Target, the anti-sigma factor antagonist from Bacillota: MSFQIEKFIEDKKVRIVPVGDLDIVNSKGFKDEVLKLMDENQEILIDGEKLDYMDSTGLGVLISLYKKAKSTNSKLRLTKLKPNIYKLLDITGLNNVFEII

Starting nanobody, numbered sequentially along the chain: EVQLQASGGGLVQAGGSLRLSCAASGRTFSSFTDAWFRQAPGKEREFVTAIIGSDGRTSYTDSVKGRFTISRDNAKNTVYLEMNSLKPEDTAVYYCATVNFALAPGQIEADPFLYWGQGTQVTVSS

Here is the predicted structure of the unmutated complex.
Amino acid sequence: MSFQIEKFIEDKKVRIVPVGDLDIVNSKGFKDEVLKLMDENQEILIDGEKLDYMDSTGLGVLISLYKKAKSTNSKLRLTKLKPNIYKLLDITGLNNVFEII
Amino acid sequence: EVQLQASGGGLVQAGGSLRLSCAASGRTFSSFTDAWFRQAPGKEREFVTAIIGSDGRTSYTDSVKGRFTISRDNAKNTVYLEMNSLKPEDTAVYYCATVNFALAPGQIEADPFLYWGQGTQVTVSS
Repeated sequence: MSFQIEKFIEDKKVRIVPVGDLDIVNSKGFKDEVLKLMDENQEILIDGEKLDYMDSTGLGVLISLYKKAKSTNSKLRLTKLKPNIYKLLDITGLNNVFEII
Repeated sequence: EVQLQASGGGLVQAGGSLRLSCAASGRTFSSFTDAWFRQAPGKEREFVTAIIGSDGRTSYTDSVKGRFTISRDNAKNTVYLEMNSLKPEDTAVYYCATVNFALAPGQIEADPFLYWGQGTQVTVSS
């Protein structure tokens, strides 16, 4: 399998590590998994260290997660984004929407 | 920040026509996906049509094909929905929405749209 989701849960804080490419093939599965974790009103950290690629489908997923976090007053943060991912967020203006630490 | 203002709704007889406008501010030109959604009372918001990316490819839900036309005037930063042959089933609040990148064609859903207008009511009487 080329795409995996690593999860580290402690004290209602979740660090989520997508591994591989976030594209049309796996974006729905990633979205559904993270939404389930967010239902517990947790702090969610998406760690991009192993995220190699993301397309517009992946961007749409991140926006959906952002909207969910706002609606449940949850904390959603991104970290360790590779340069190509950060550039994608920058050119779409999403670096001003997401909290990136 | 991108802001959207929808207008042009109203009351119209079946068979009539309306033109909706969605003026955008805070963006410079069309690398965006612009879409119209609608929501009838008691129903979920549904996709109507979109104009996608800088090349202006269009998508329509089946129930409006041939009757509705989406267009975009980049110089005026405005998206239009021309609605012809209106039916009572078209009665809804119409919302414009946008996001700063081209969405994949196929089933276009509301989730990936970051910016939304306030909606404009369209009522089609029999």

Nothing was tested at the bench: all structures and all effects on binding came from computation.

## Round 1

The nanobody's CDR3 received methionine in place of Val99, isoleucine in place of Leu103, leucine in place of Phe113 and glycine in place of Tyr115. Together these mutations were predicted to be severely damaging.

Phe113 had made a backbone hydrogen bond with target Lys67, while Val99, Leu103 and Tyr115 had only grazed target Ile63, Ser56 and Val97, respectively. The variant could not be placed reliably on the target. Losing two aromatic side chains may have unsettled the loop, but no single mutation could be blamed. The starting design remained the current lead.

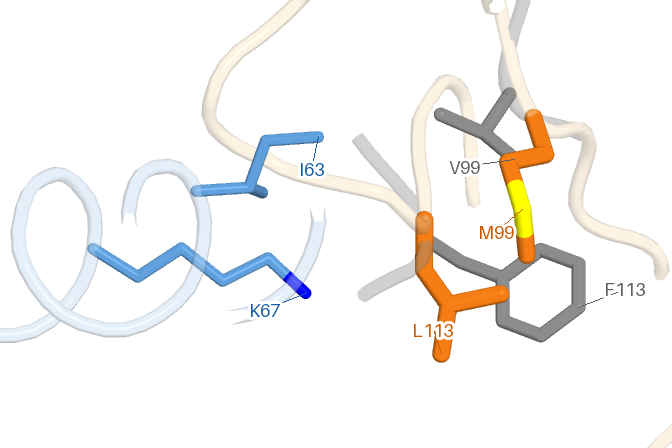
Leucine in place of Phe113 and methionine in place of Val99, overlaid on the earlier pose near target Ile63 and Lys67, with old side chains gray, new ones orange and target residues blue. The close-ups each come from a single predicted structure, whose polar contacts are dashed; the discussion ignores those that don't recur across predictions.

## Round 2

Leucine in place of Phe101, serine in place of Ala104, glutamate in place of Asp111 and tryptophan in place of Pro112, all in CDR3, were computed to be unfavorable.

Phe101 had rested against target Ser56, Leu59, Ile63 and Thr92, and Ala104 had brushed Ser56 and Thr57. Asp111 had formed a salt bridge with target Lys31, and Pro112 had lain on target Gly60. The variant's binding mode was uncertain. Leucine may have covered less of the largely hydrophobic patch than the ring had, though the other mutations could equally have been responsible.

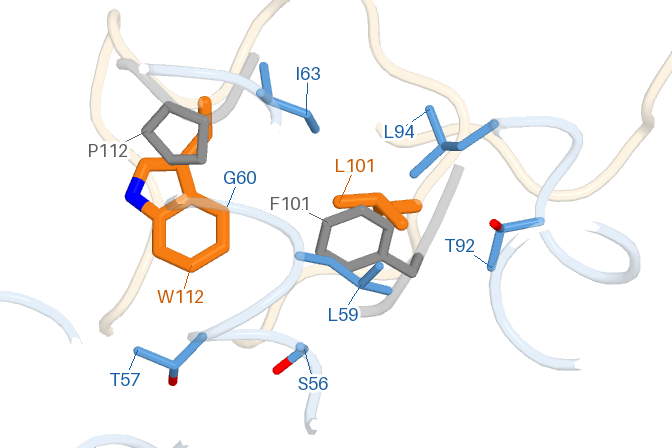
Leucine in place of Phe101 and tryptophan in place of Pro112, with target Ser56, Leu59, Gly60, Ile63 and Thr92.

## Round 3

With tryptophan in place of Leu103 and tyrosine in place of Leu114, the computed result was strongly unfavorable.

Leu103 had made only glancing contact, but Leu114, further along CDR3, had nestled against target Ile63, Tyr66 and Val97. No dependable pose emerged. A larger, more polar ring may have fitted that nonpolar site poorly, although the tryptophan's share was unknown.

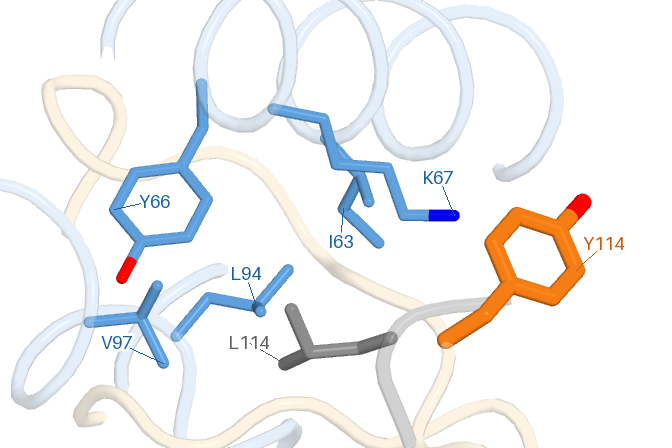
Tyrosine in place of Leu114, overlaid on the earlier pose beside target Ile63, Tyr66 and Val97.

## Round 4

Isoleucine in place of Leu103, paired with tyrosine in place of Pro112, was predicted to be highly advantageous.

Ile103 grazed target Ser56 as leucine had, and Tyr112 took over proline's seat on target Gly60. Elsewhere in CDR3, Gln107 gained packing against target Ile24, and Glu109 formed a salt bridge with target Lys28. Glycine leaves an open spot on a helix that a flat ring can cover, and removing proline may also have let the loop resettle. Neither mutation was tried alone, so they shared the credit. Both entered the current lead.

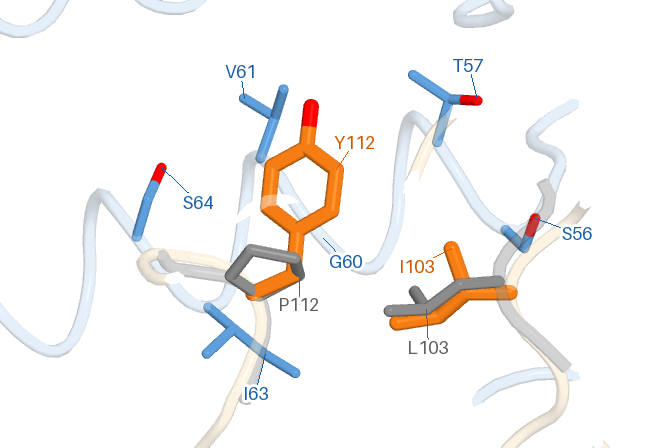
Tyrosine in place of Pro112 and isoleucine in place of Leu103, with target Ser56, Gly60 and Ser64.

## Round 5

This round put threonine in place of Phe29 in CDR1 and, in CDR3, threonine in place of Phe101, proline in place of Ala104 and asparagine in place of Leu114. The set was predicted to be very damaging.

In the current lead, Phe29 lay against target Thr92 and Gly93, Phe101 reached target Leu94 as well as its earlier partners, and Leu114 met target Ile63 and Tyr66. The variant had no trustworthy pose. Small polar side chains probably could not replace so much hydrophobic packing, and proline may have constrained the loop.

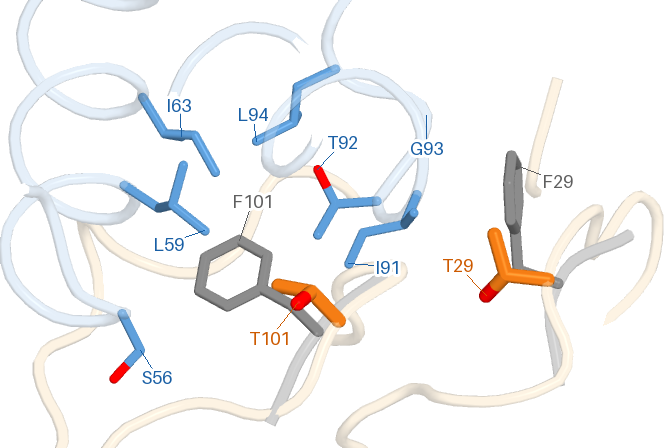
Threonine in place of both Phe101 and Phe29, overlaid on the earlier pose near target Leu59, Ile63, Thr92 and Gly93.

## Round 6

Glutamate in place of Asp55, in CDR2, was predicted to be tolerated, with no real change.

Neither acid made lasting contact with the target. Nanobody Asn100 gained a hydrogen bond to the backbone of target Thr92, while the bridge from Glu109 to target Lys28 disappeared. The mutation was not kept.

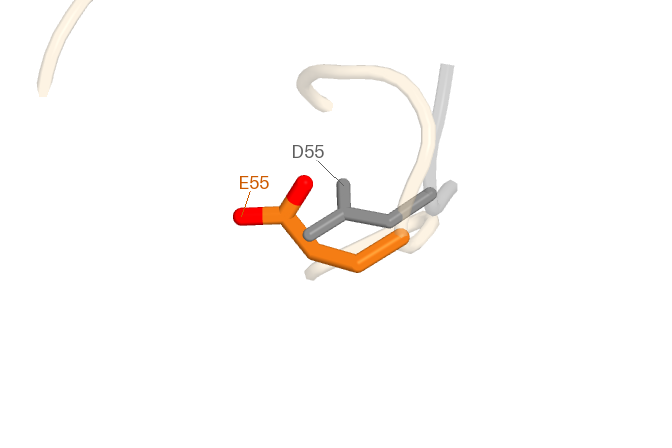
Glutamate in place of Asp55, with no target residue near enough to draw.

## Round 7

The next variant combined leucine in place of Phe29, glutamine in place of Phe101, leucine in place of Asp111 and histidine in place of Tyr112. It was computed to be highly unfavorable.

Its position on the target was unresolved. Glutamine brought a polar group to the site Phe101 had occupied, and leucine could not reproduce Asp111's charge pairing with target Lys31. Either could have mattered, as could the altered packing on target Thr92 and Gly60.

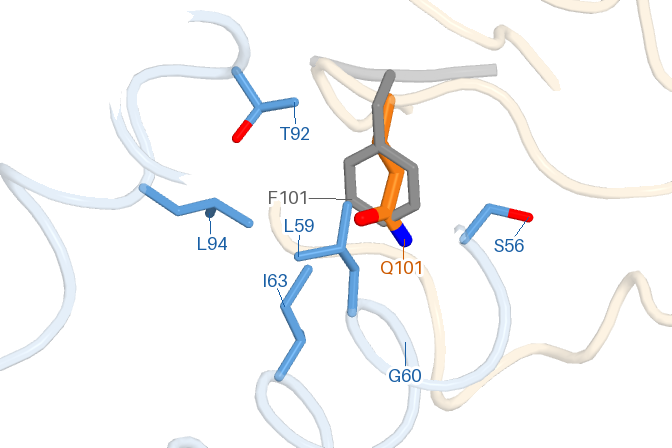
Glutamine in place of Phe101, overlaid on the earlier pose among target Ser56, Leu59, Ile63, Thr92 and Leu94.

## Round 8

On its own, serine in place of Phe29 was computed to be neutral.

The ring's packing on target Thr92 and Gly93 gave way to a faint contact with target Ile91. That CDR1 packing therefore seemed dispensable. The current lead kept phenylalanine.

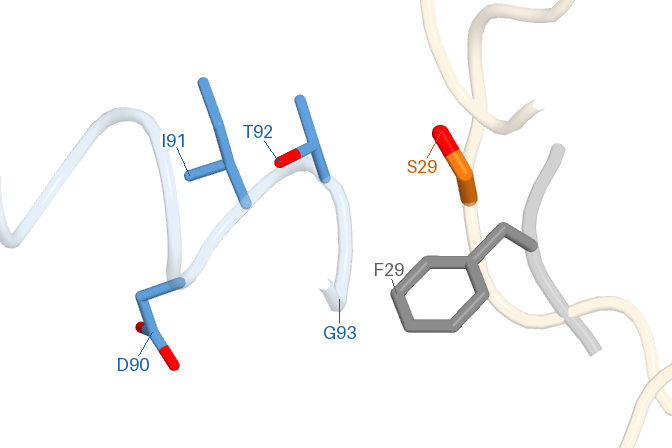
Serine in place of Phe29, near target Ile91, Thr92 and Gly93.

## Round 9

Glycine in place of Asn100 and serine in place of Tyr112 were together predicted to be severely damaging.

Position 100 skimmed target Thr92 before and after. Ser112, however, no longer covered target Gly60 and merely brushed Ile63, and Glu109 lost its bridge to target Lys28. Serine was probably too small to fill the space, though glycine may also have loosened the loop.

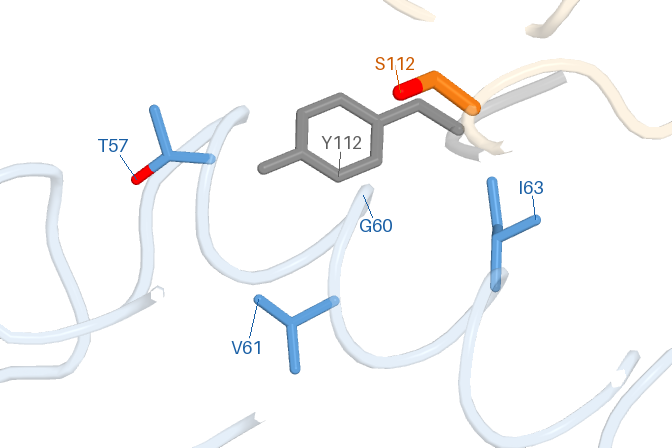
Serine in place of Tyr112, with target Gly60 and Ile63.

## Round 10

For asparagine in place of Asp111, the computed effect was unfavorable.

Asn111 retained the backbone hydrogen bond with target Lys67 but lost the salt bridge to Lys31 and the packing on Ser64. The bridge from nanobody Glu109 also vanished. Because the amide is nearly the same size as the acid, the negative charge was probably what counted.

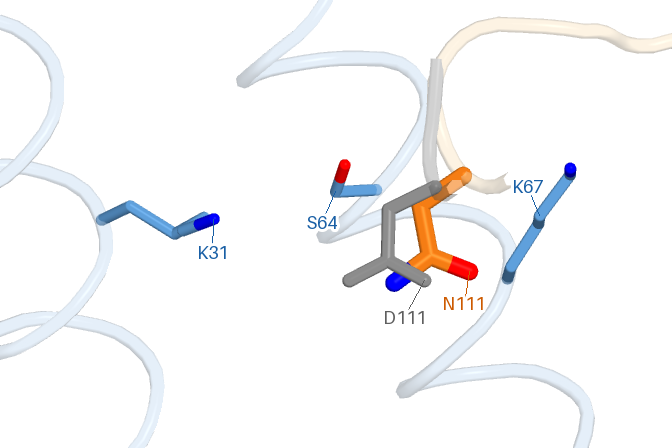
Asparagine in place of Asp111, with target Lys31, Ser64 and Lys67.

## Round 11

Glutamate in place of Tyr112 was predicted to be strongly damaging.

Glu112 still lay on target Gly60 and even formed a salt bridge with target Lys31. Meanwhile, nanobody Asp111 lost its backbone hydrogen bond with target Lys67, and Glu109 its bridge to target Lys28. The new ion pair apparently could not compensate for the ring, and adjacent acids may have repelled each other.

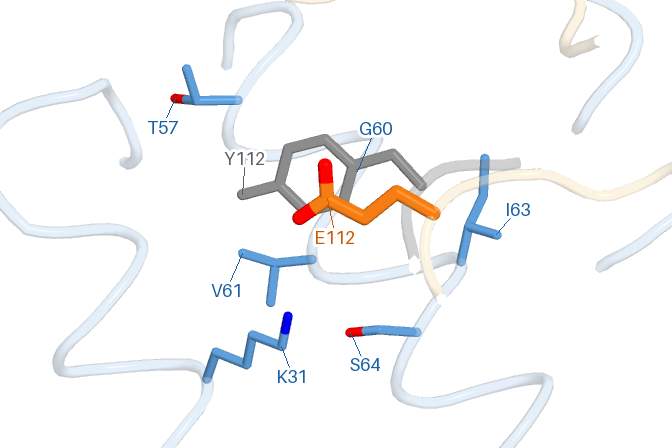
Glutamate in place of Tyr112, with target Lys31, Gly60 and Ser64.

## Round 12

In the nanobody's CDR1, asparagine in place of Ser31 was computed to be favorable.

Neither residue touched the target consistently, so the contacts did not explain the gain. The mutation was carried into the current lead.

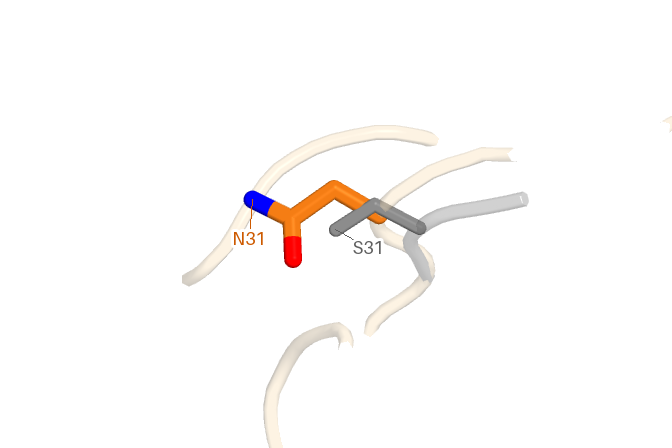
Asparagine in place of nanobody Ser31, with no target residue in drawing range.

## Round 13

Serine in place of Phe29, retried on the updated lead, was predicted to be tolerated without benefit.

By now Phe29 had no persistent target contact, and serine made none either, consistent with a peripheral position. The current lead was unchanged.

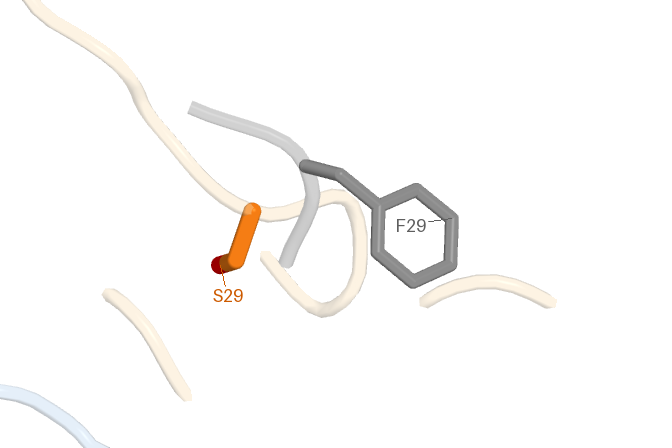
Serine in place of Phe29, with no target residue close enough to show.

## Round 14

Tyrosine in place of Phe32 in CDR1, with leucine in place of Ile108 in CDR3, was computed to make little difference.

Neither position engaged the target steadily, but other contacts shifted. Nanobody Gln107 left target Ile24 and hydrogen-bonded to the backbone of Thr57. Tyr112 gained a hydrogen bond to target Lys31 and took over Asp111's packing on target Ser64. These exchanges seemed to balance out, and the pair was not adopted.

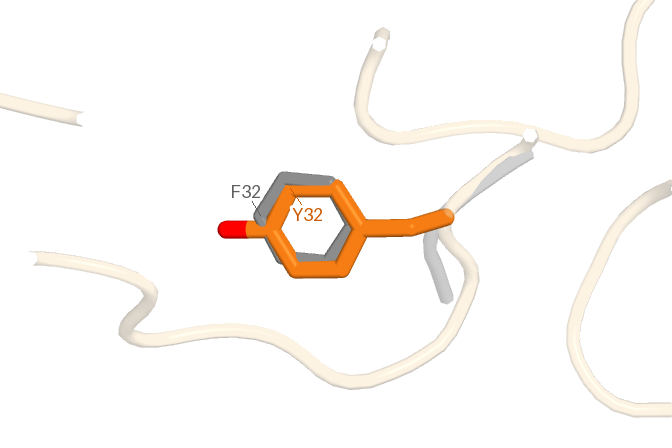
Tyrosine in place of Phe32, with no target residue nearby to draw.

## Round 15

Serine in place of Phe29, tyrosine in place of Phe32, threonine in place of Asn100 and leucine in place of Ile108 were jointly predicted to be advantageous.

Only position 100 met the target directly. Asn100 had both packed against target Thr92 and hydrogen-bonded to its backbone, and threonine kept just the bond. Nanobody Phe101 regained target Leu94, the Gln107 and Tyr112 hydrogen bonds of round 14 returned, and Ala102 lost its backbone bond with target Ser56.

The other mutations had been neutral earlier, which suggested that the branched threonine helped position neighboring Phe101. It was never tested alone, however, so the combination may have been needed. All four joined the current lead.

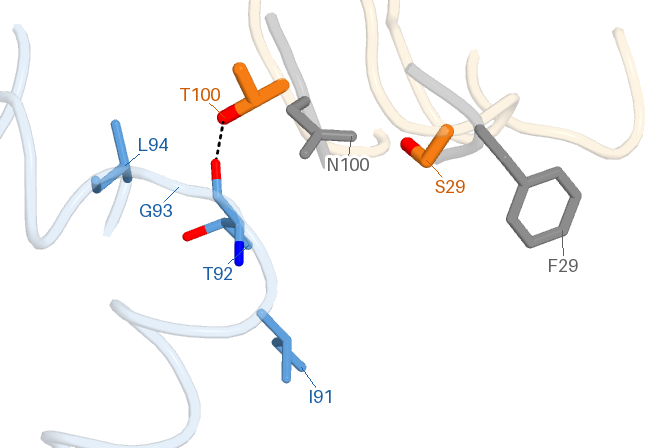
Threonine in place of Asn100 and serine in place of Phe29, with target Ile91, Thr92, Gly93 and Leu94.

## Round 16

Phenylalanine in place of Leu114 was computed to be strongly unfavorable.

The ring kept leucine's contacts with target Ile63, Tyr66 and Val97 and also reached Lys67, while nanobody Thr100 gained packing on target Thr92. These contacts alone did not account for the loss. The site may have suited leucine's compact shape better than a rigid ring, in keeping with the tyrosine variant of round 3.

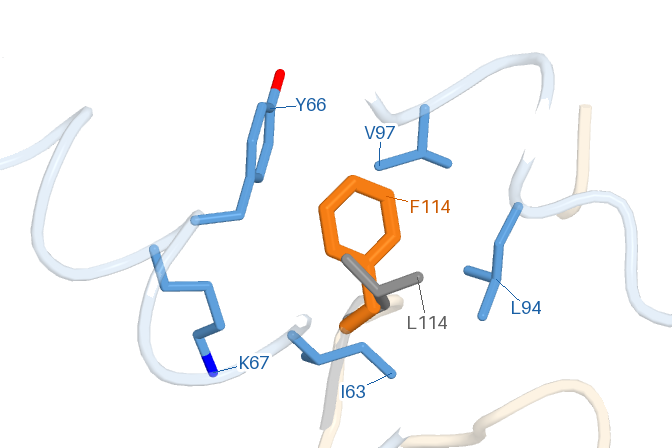
Phenylalanine in place of Leu114, with target Ile63, Tyr66, Lys67 and Val97.

## Round 17

Tyrosine in place of Ala110 and glycine in place of Asp111 were predicted to be very damaging.

Tyr110 preserved the backbone hydrogen bond with target Lys67. Gly111 gave up the salt bridge to target Lys31 and only skimmed Ile63, Ser64 and Lys67. The missing charge probably contributed, as in round 10, while added bulk or backbone flexibility may have deepened the loss.

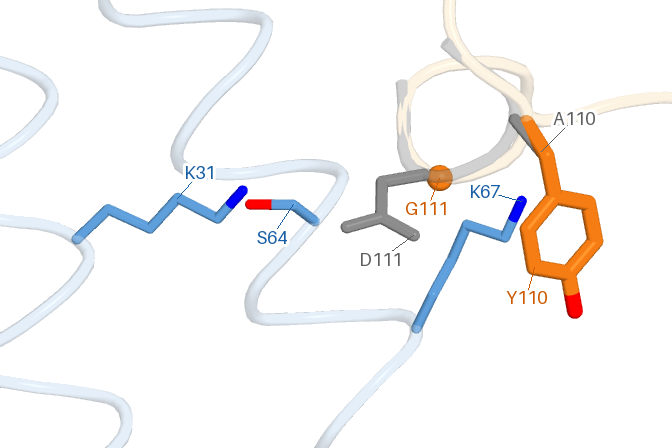
Glycine in place of Asp111 and tyrosine in place of Ala110, with target Lys31, Ser64 and Lys67.

## The final design and the target's preferences

The best design was the lead from round 15, computed to be far more favorable than the start, with a confidently modelled interface. It carried Ser29, Asn31, Tyr32, Thr100, Ile103, Leu108 and Tyr112.

Final sequence: EVQLQASGGGLVQAGGSLRLSCAASGRTSSNYTDAWFRQAPGKEREFVTAIIGSDGRTSYTDSVKGRFTISRDNAKNTVYLEMNSLKPEDTAVYYCATVTFAIAPGQLEADYFLYWGQGTQVTVSS

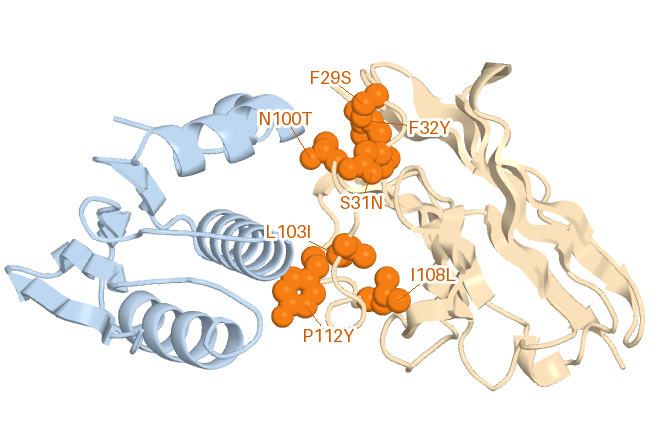
The whole final complex, with the target pale blue, the nanobody pale orange and side chains that differ from the start as orange spheres.

The predictions favored a CDR3 laid across the target's helices. Phe101 covered target Ser56, Leu59, Ile63, Thr92 and Leu94, which suggested a large hydrophobic side chain there, although it was only ever replaced alongside other mutations. Position 114 favored leucine against target Ile63, Tyr66 and Val97. Position 112 did best with tyrosine, lying over target Gly60 and Ser64 and hydrogen-bonding to Lys31, and position 111 favored aspartate paired with that same lysine.

Hydrogen bonds completed the modelled interface: from nanobody Thr100 and Gln107 to the backbone of target Thr92 and Thr57, respectively, and backbone bonds linking nanobody Ala110 and Phe113 with target Lys67. Nanobody positions 29, 32, 55 and 108 accepted the substitutions tested in otherwise intact designs.

The predictions argued against removing the charge at 111, putting an acid at 112 or placing an aromatic ring at 114, and less directly against shrinking 112 or making 101 polar. An extra contact or salt bridge was not, by itself, a sign of better predicted binding.